Q: What is the target?

A: The bacterial integron integrase IntIPac, possibly just one domain of it.

Q: The target sequence is MTAQGDDQQGNPPKPRLMDAVRNRIRTKHYSRRTEESYTHWIRRFIFFNQKRHPSEMGGPEVEAFLSSLAVERNVAASTQKQALAAILFLYSWDLPD

The starting binder, a minibinder of 81 residues, is GVEEVEKMIDELMKEFDAFFKFYDKVTKAADNDGSVTDDDKVQILLALIKIFVKLAEKLMEYRKMKKALRKLEALLNGENN

A model of the two together, with the target as the first chain:
Amino acid sequence: MTAQGDDQQGNPPKPRLMDAVRNRIRTKHYSRRTEESYTHWIRRFIFFNQKRHPSEMGGPEVEAFLSSLAVERNVAASTQKQALAAILFLYSWDLPD
Amino acid sequence: GVEEVEKMIDELMKEFDAFFKFYDKVTKAADNDGSVTDDDKVQILLALIKIFVKLAEKLMEYRKMKKALRKLEALLNGENN
Repeated sequence: MTAQGDDQQGNPPKPRLMDAVRNRIRTKHYSRRTEESYTHWIRRFIFFNQKRHPSEMGGPEVEAFLSSLAVERNVAASTQKQALAAILFLYSWDLPD
Repeated sequence: GVEEVEKMIDELMKEFDAFFKFYDKVTKAADNDGSVTDDDKVQILLALIKIFVKLAEKLMEYRKMKKALRKLEALLNGENN
């Protein structure tokens, strides 16, 4: 479980982006549960849109993701609220490249 | 610049909370009355999503303007005028 192995293969959302997200959440003094929820939903949103950086995505990508949640299994309002809150948080501040 | 963005974020978060409280009240009343179907609830939720997507688009437009300003500043400084 070394950092060197992770850097060579399987390129998830850039470490800088998710580190910045976690740092921002902690600066806002959000709970650990909120941190886990936001990072979970942000990863899913990025993955749904073919791992594009959020700065290259806009309203159509957000709507597609949230609509898929709402339609697929009549997802509960609380789940939609969690996903929407995470995405609004993601776009509320300047993201690193 | 930065304070303007934070004010816009605060307003967006307030509108998000207000719309969700409205959604929660409507679906709760509809369950009690039995006059609203599950499909109706999904349609209301999709309408709320559309509203919030429009609000997020305004934030993204502001970021585009900020990025353009940074590019212009870099060109002026890097051009060695």

Where is the site?

A: On a mostly helical surface running from the target's Met57 to Asp97. All the structures and binding outcomes discussed here are computed, not measured. Each trial changes the binder and is compared with the reference, the best design up to that point.

Q: Do Val53 to Tyr, Glu57 to Asp and Arg63 to Ala undermine the starting binder's predicted binding?

A: Yes, they are predicted to weaken it. All three lie in the binder's second helix, but neither design has a reliable placement on the target, so contacts cannot explain why.

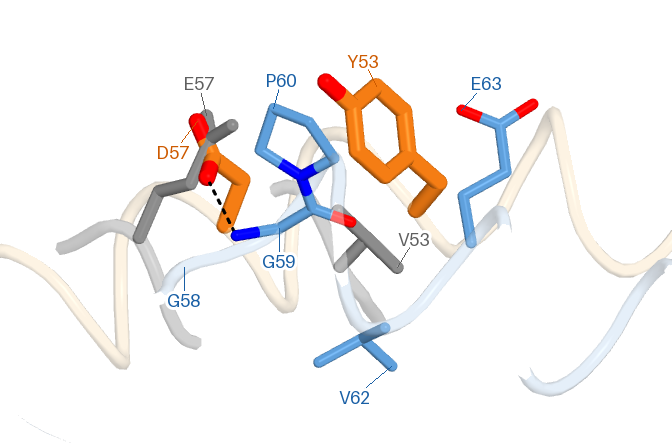
Val53 to Tyr and Glu57 to Asp near target Gly59, Pro60 and Glu63, with old side chains gray, new ones orange and target residues blue. Only one of the repeated predictions is pictured each time, with dashes for its possible hydrogen bonds; the text follows the consensus of the predictions, so the two can differ.

Q: What is the expected effect of Arg63 to Tyr alone?

A: It is expected to enhance binding, and becomes the reference. The binder now settles into a defined position. The new ring only grazes target Ser92, which hardly explains the gain.

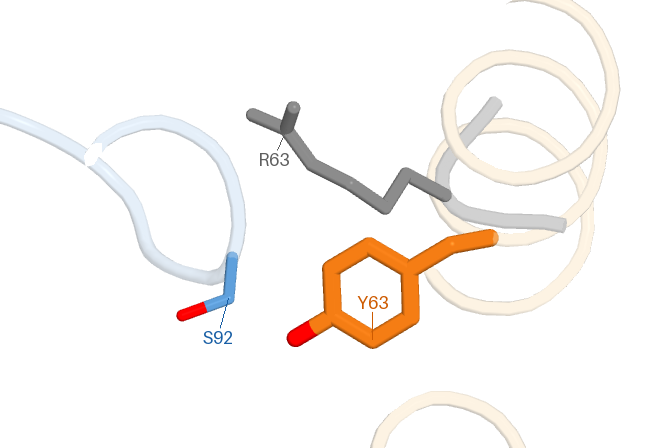
Arg63 to Tyr beside target Ser92, with the old binder overlaid on the new pose.

Q: Is predicted binding diminished by Met13 to Leu, Leu46 to Glu, Glu57 to Arg and Met60 to Trp?

A: Yes, predicted binding falls sharply, and the placement becomes uncertain. In the reference, Met13 in the first helix lies against target Lys81, Leu84, Ala85 and Leu88. Leu46 meets target Ser67, Met60 meets target Tyr91, and Glu57 skims target Gly59 and Pro60. Added charge or bulk could disturb this packing, but no single change can be blamed.

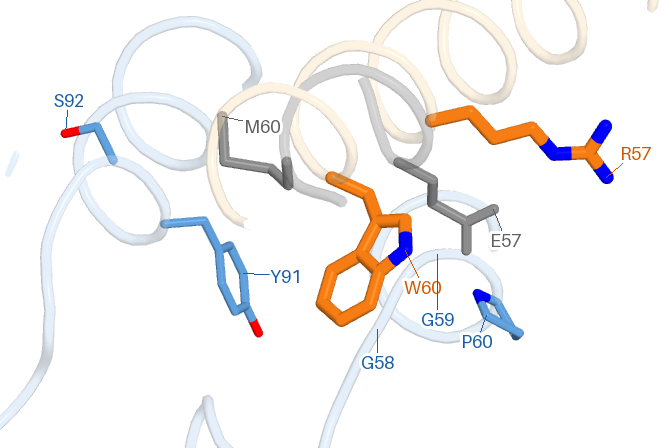
An overlay of Met60 to Trp and Glu57 to Arg near target Gly59, Pro60 and Tyr91.

Q: Tell me whether Lys25 to Glu, Leu45 to Arg and Asn80 to Pro leave predicted binding better or worse.

A: Worse, with no reliable placement predicted. Of the three, only Leu45 has a steady contact in the reference, with target Ala70. A long, charged side chain may fit poorly there.

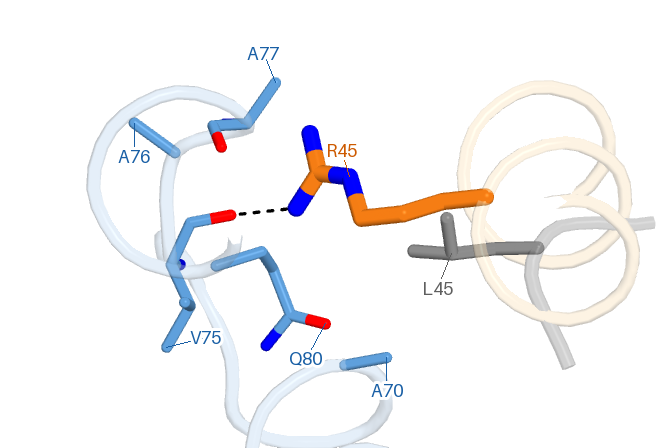
Leu45 to Arg near target Ala70, Ala77 and Gln80.

Q: Does Phe16 to Asp undermine what the reference does well?

A: Yes, severely: predicted binding drops and the defined position is lost. Phe16, in the first helix, rests on target Gln80, Lys81 and Leu84. Asp probably fails because it replaces a broad nonpolar surface with a small charge that is costly to bury.

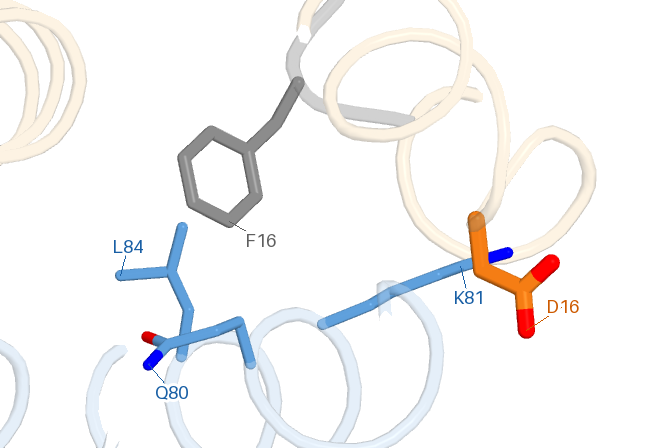
An overlay of Phe16 to Asp near target Gln80, Lys81 and Leu84.

Q: What is expected from Glu6 to Gly, Phe20 to Ala, Leu45 to Phe and Val53 to Ala?

A: Greatly diminished binding is expected, with no dependable pose. In the reference, Glu6 forms a salt bridge with target Lys28, Phe20 covers target Ala77 and Gln80, Leu45 meets target Ala70, and Val53 sits on target Gly59, Val62 and Glu63. Trimming three contacting side chains together plausibly removes too much.

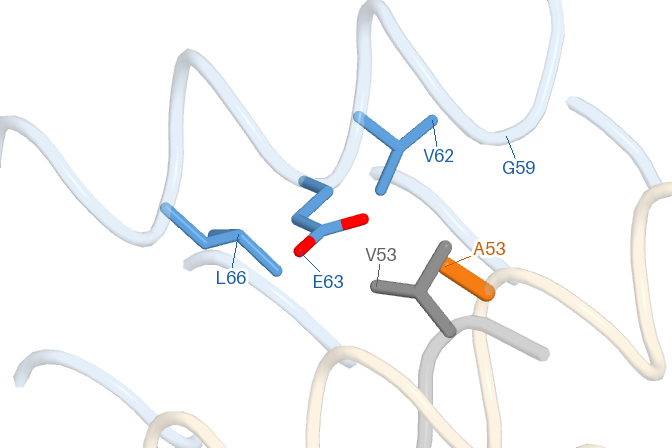
Val53 to Ala near target Gly59, Val62 and Glu63.

Q: Is predicted binding diminished with Ile9 to Ser, Val42 to Thr and Ala56 to Leu?

A: No, it is predicted to be greatly enhanced, and all three enter the reference. Ala56 only brushes target Leu88, whereas Leu56 reaches target Val62, Leu88 and Tyr91, plausibly filling a hydrophobic gap. Thr42 sits more firmly on target Val71, while position 9 lets go of target Leu88 and Ser92.

The binder also shifts. Phe16 gains target Leu88, and Phe19 and Phe20 gain target Leu84, while Glu6 loses its salt bridge and Met13 some packing. The credit belongs to the combination.

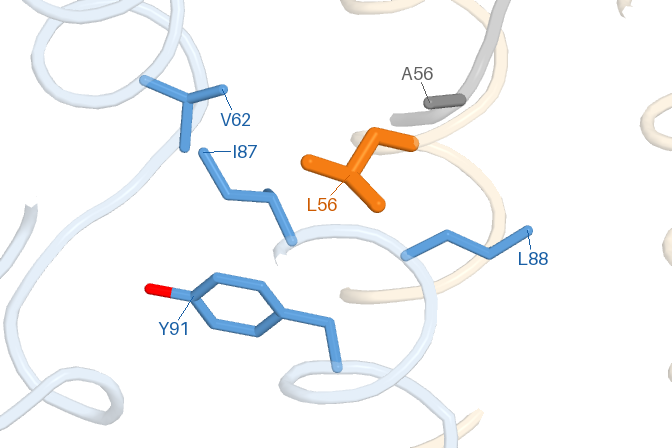
Ala56 to Leu among target Val62, Ile87, Leu88 and Tyr91.

Q: Do Tyr23 to His, Leu45 to His, Tyr63 to Asp and Lys66 to Phe leave predicted binding better or worse?

A: Neither; it looks about equal, so the reference stays. His23 gives up target Leu84 and trades a hydrogen bond to target Ala77's backbone for one to target Gln80. His45 moves from target Ala70 to Ala77 and Gln80. Asp63 loses Tyr63's contacts along target Tyr91 to Asp94, and Phe66 loses a faint one with target Asp94. Gains and losses may offset each other.

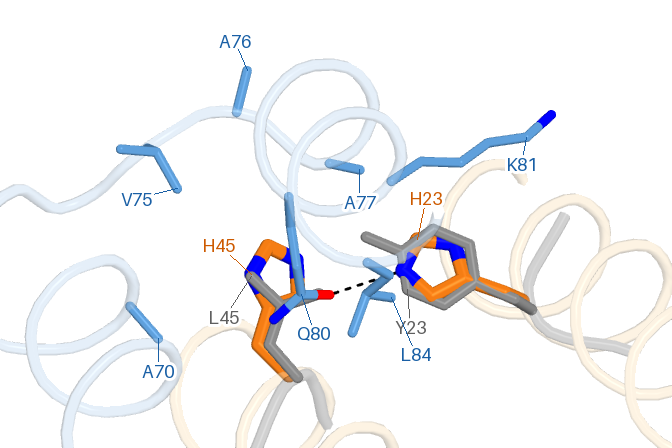
Tyr23 to His and Leu45 to His near target Ala77, Gln80 and Lys81.

Q: Does changing the binder's Lys28 to Glu undermine the reference?

A: No, it keeps pace in the predictions and is not adopted. Neither side chain steadily touches the target, which probably explains why reversing the charge is tolerated.

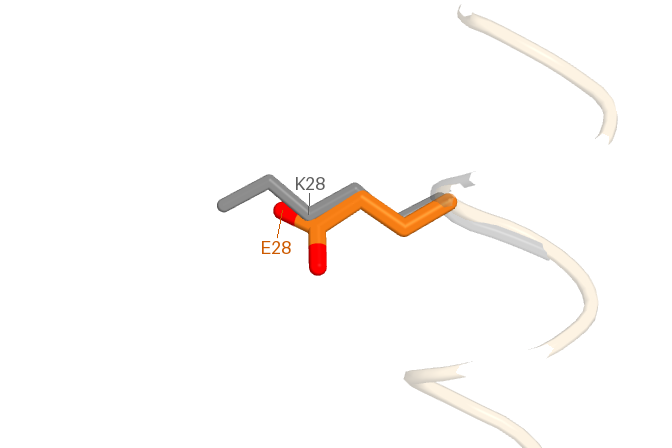
The binder's Lys28 to Glu, with no target residue close enough to draw.

Q: What is the expected effect of Leu12 to Val, Leu76 to Ala and Asn80 to Pro?

A: No appreciable effect on binding is expected, and the reference stands. None of these positions has a lasting target contact before or after.

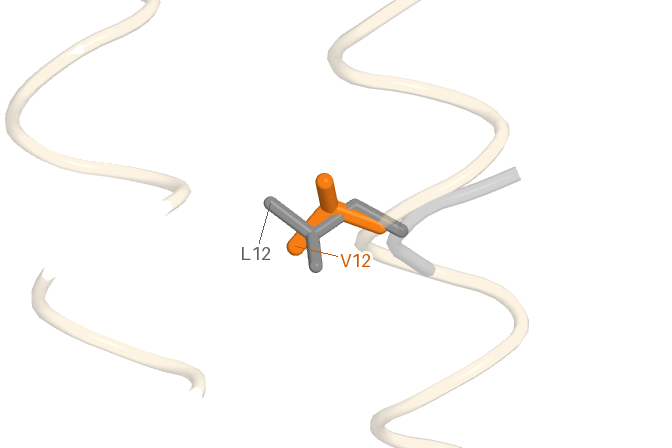
Leu12 to Val, with no target residue close enough to draw.

Q: Is predicted binding diminished by Ser9 to Ile, Tyr23 to Met, Lys28 to Glu and Glu61 to Ala?

A: No, it is predicted to be enhanced, and all four are carried forward. Only position 23 touches the target. Tyr lies on target Ala77, Lys81 and Leu84 with a backbone hydrogen bond, while flexible Met packs against target Gln80, Lys81 and Leu84 without one. Elsewhere, Lys66 gains a salt bridge to target Asp94 and Met13 regains target Leu88, though Leu59 and Tyr63 each lose a contact. Met23 may fit better, but its share is not isolated.

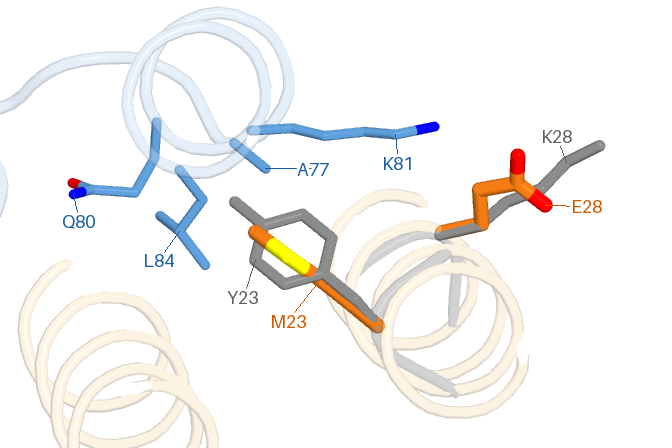
Tyr23 to Met and Lys28 to Glu, with target Ala77, Gln80, Lys81 and Leu84.

Q: Tell me whether Leu56 to Met leaves predicted binding better or worse.

A: Neither; it is modelled as about equal, so Leu stays. Met keeps target Leu88 and Tyr91 and exchanges target Val62 for Ile87. This patch seems to accept either nonpolar shape.

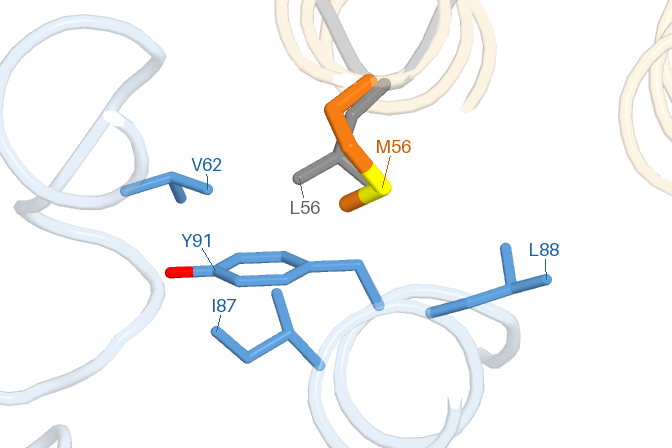
Leu56 to Met among target Val62, Ile87, Leu88 and Tyr91.

Q: Does Glu57 to Ala undermine the reference?

A: No, predicted binding holds level, and Glu stays. Ala loses the contact with target Gly59, which apparently contributes little.

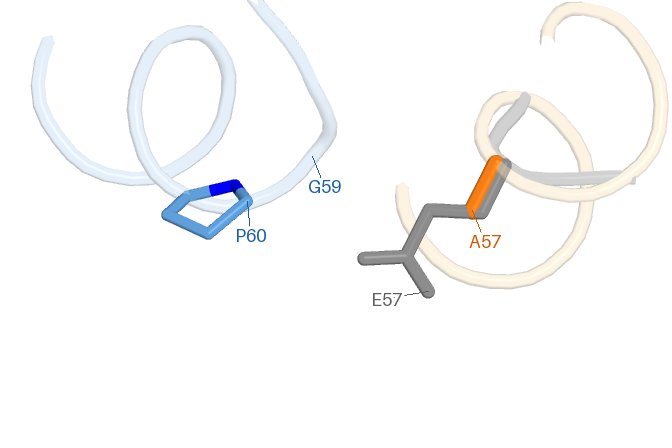
Glu57 to Ala near target Gly59 and Pro60.

Q: What is expected from Phe20 to Leu, Leu56 to Lys and Leu59 to Phe?

A: Binding is expected to diminish greatly, and the placement becomes unreliable. In the reference, Phe20 covers target Lys81, Leu84 and Leu88, and Leu59 touches target Tyr91. Lys56 would bring a charge among target Val62, Leu88 and Tyr91, a likely cause, though the other changes may contribute.

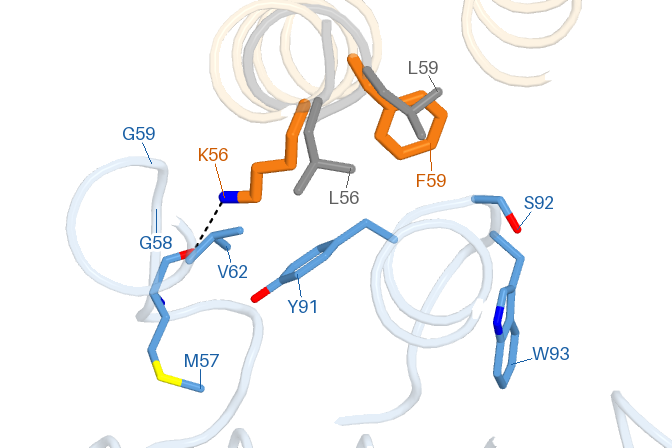
Leu56 to Lys and Leu59 to Phe near target Val62, Tyr91 and Ser92.

Q: Is predicted binding diminished in the Thr42 to Ile variant?

A: No, it is predicted to be about the same, and Thr stays. Thr rests on target Val71, while Ile only skims target Ala70 and Val71. Extra nonpolar bulk seems to add nothing here.

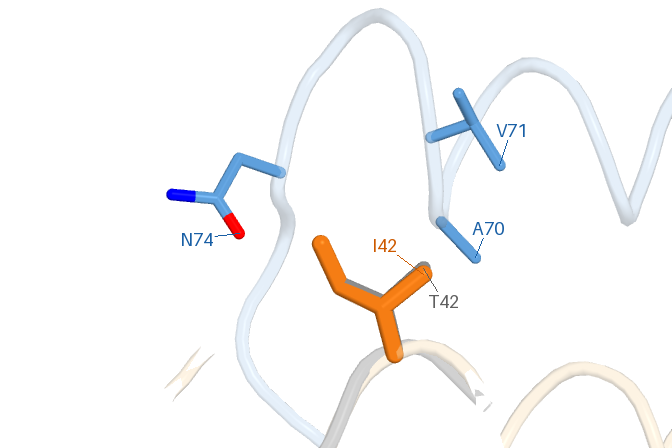
Thr42 to Ile near target Ala70, Val71 and Asn74.

Q: Do Phe16 to Val, Phe20 to Tyr, Met23 to Trp and Ile49 to Tyr leave predicted binding better or worse?

A: Worse, by prediction. Val16 still touches target Leu88, Tyr20 loses target Leu84, and Trp23 adds target Ala77. Tyr49 leaves target Glu63, keeps Leu66 and reaches Ala70, Gln80 and Leu84, hydrogen bonding to Gln80. Meanwhile, the binder's Leu45 loses target Ala77 and Gln80. The larger rings may crowd their neighbors, so new contacts need not mean a better fit.

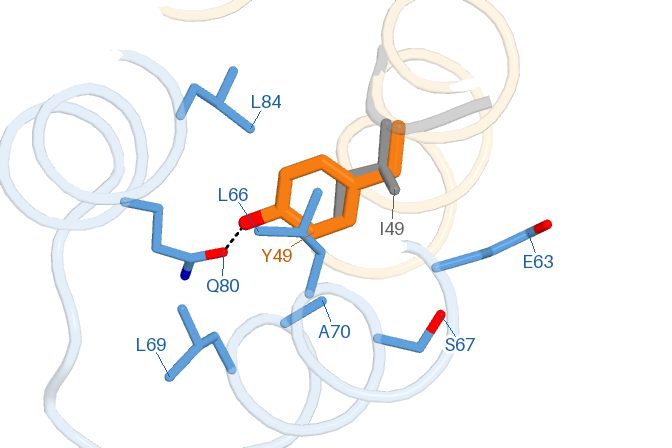
Ile49 to Tyr near target Leu66, Ala70, Gln80 and Leu84.

Q: Does Met60 to Leu undermine the reference?

A: No, it keeps pace in the predictions, and Met stays. Both nonpolar side chains lie against target Gly58 and Tyr91. Leu56's contact with target Leu88 and Lys67's salt bridge to target Asp97 disappear at no evident cost.

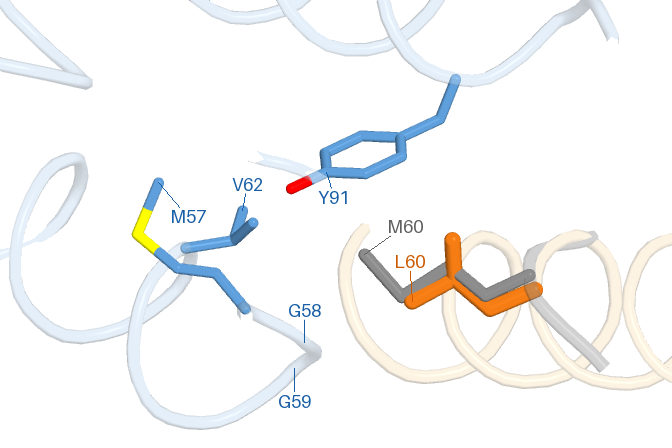
Met60 to Leu near target Gly58 and Tyr91.

Q: What is the expected effect of Phe20 to Tyr, Leu56 to Ile and Lys67 to Met?

A: Little change in binding is expected, so the reference stands. Tyr20 leaves target Lys81 but keeps Leu84 and Leu88, adding hydrogen bonds to the backbone of target Leu84 and Ala85. Ile56 stays in nonpolar surroundings, on target Ile87 and Leu88. Met67 swaps the salt bridge to target Asp97 for packing on target Asp94.

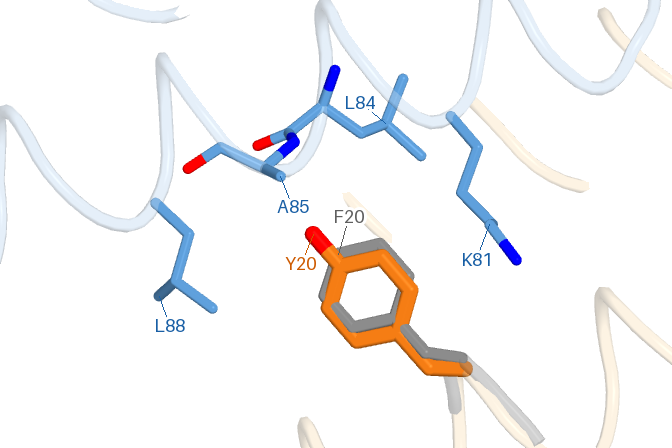
Phe20 to Tyr near target Lys81, Leu84, Ala85 and Leu88.

Q: Is predicted binding diminished by Leu45 to Gln, Ile49 to Ser, Leu56 to Ile and Arg70 to Tyr?

A: No, it is predicted to be about level, and none is adopted. Gln45 loses target Ala77 but hydrogen bonds to target Gln80 and the backbone of target Val75. Ser49 leaves target Glu63, keeps Leu66 and also bonds to Gln80. Ile56 retains Leu's contacts and adds target Ile87, while Tyr70 forfeits a salt bridge to target Asp94. The new hydrogen bonds may make up for these losses.

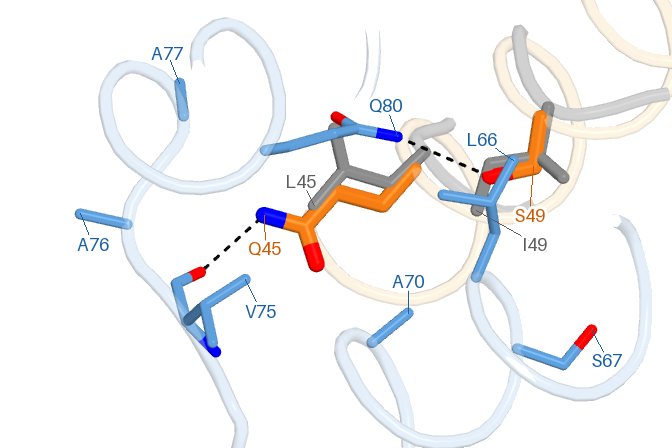
Leu45 to Gln and Ile49 to Ser near target Leu66, Val75 and Gln80.

Q: Which design is best overall?

A: The one that introduces Met23, predicted to bind far better than the start and with a confidently modelled interface. It carries Tyr23 to Met, Lys28 to Glu, Val42 to Thr, Ala56 to Leu, Glu61 to Ala and Arg63 to Tyr, with Ile9 restored.

Its sequence is GVEEVEKMIDELMKEFDAFFKFMDKVTEAADNDGSVTDDDKTQILLALIKIFVKLLEKLMAYYKMKKALRKLEALLNGENN

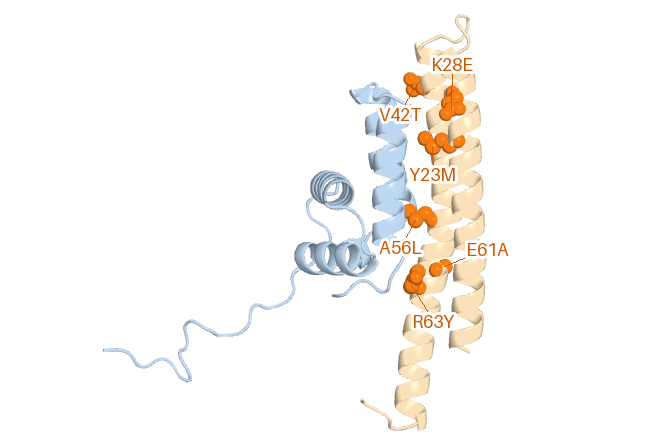
The final complex, with the target pale blue, the binder pale orange and side chains that differ from the start as orange spheres.

Q: What does this target want from a binder?

A: The predictions favor nonpolar packing from both helices over the target's Val62, Leu66, Leu84, Leu88 and Tyr91. On the binder, that means aromatic rings at 16, 20 and 52, Met at 13 and 23, Leu, Met or Ile at 56, Val at 53, Leu at 46 and 59, and Met or Leu at 60. Positions 45 and 49 can also take uncharged polar side chains that hydrogen bond to target Gln80.

Around this core, the binder's Asp24 pairs with target Lys81, and Lys50 with target Glu63. Tyr63, Lys66, Lys67 and Arg70 meet the target's loop from Ser92 to Asp97, though each is replaced in some combination without predicted loss.

The predictions disfavor Asp at 16 most clearly. With less certainty, since these changes come in groups, they argue against charges at 45, 46 or 56, shrinking several contacting side chains together, and adding large rings at both 23 and 49.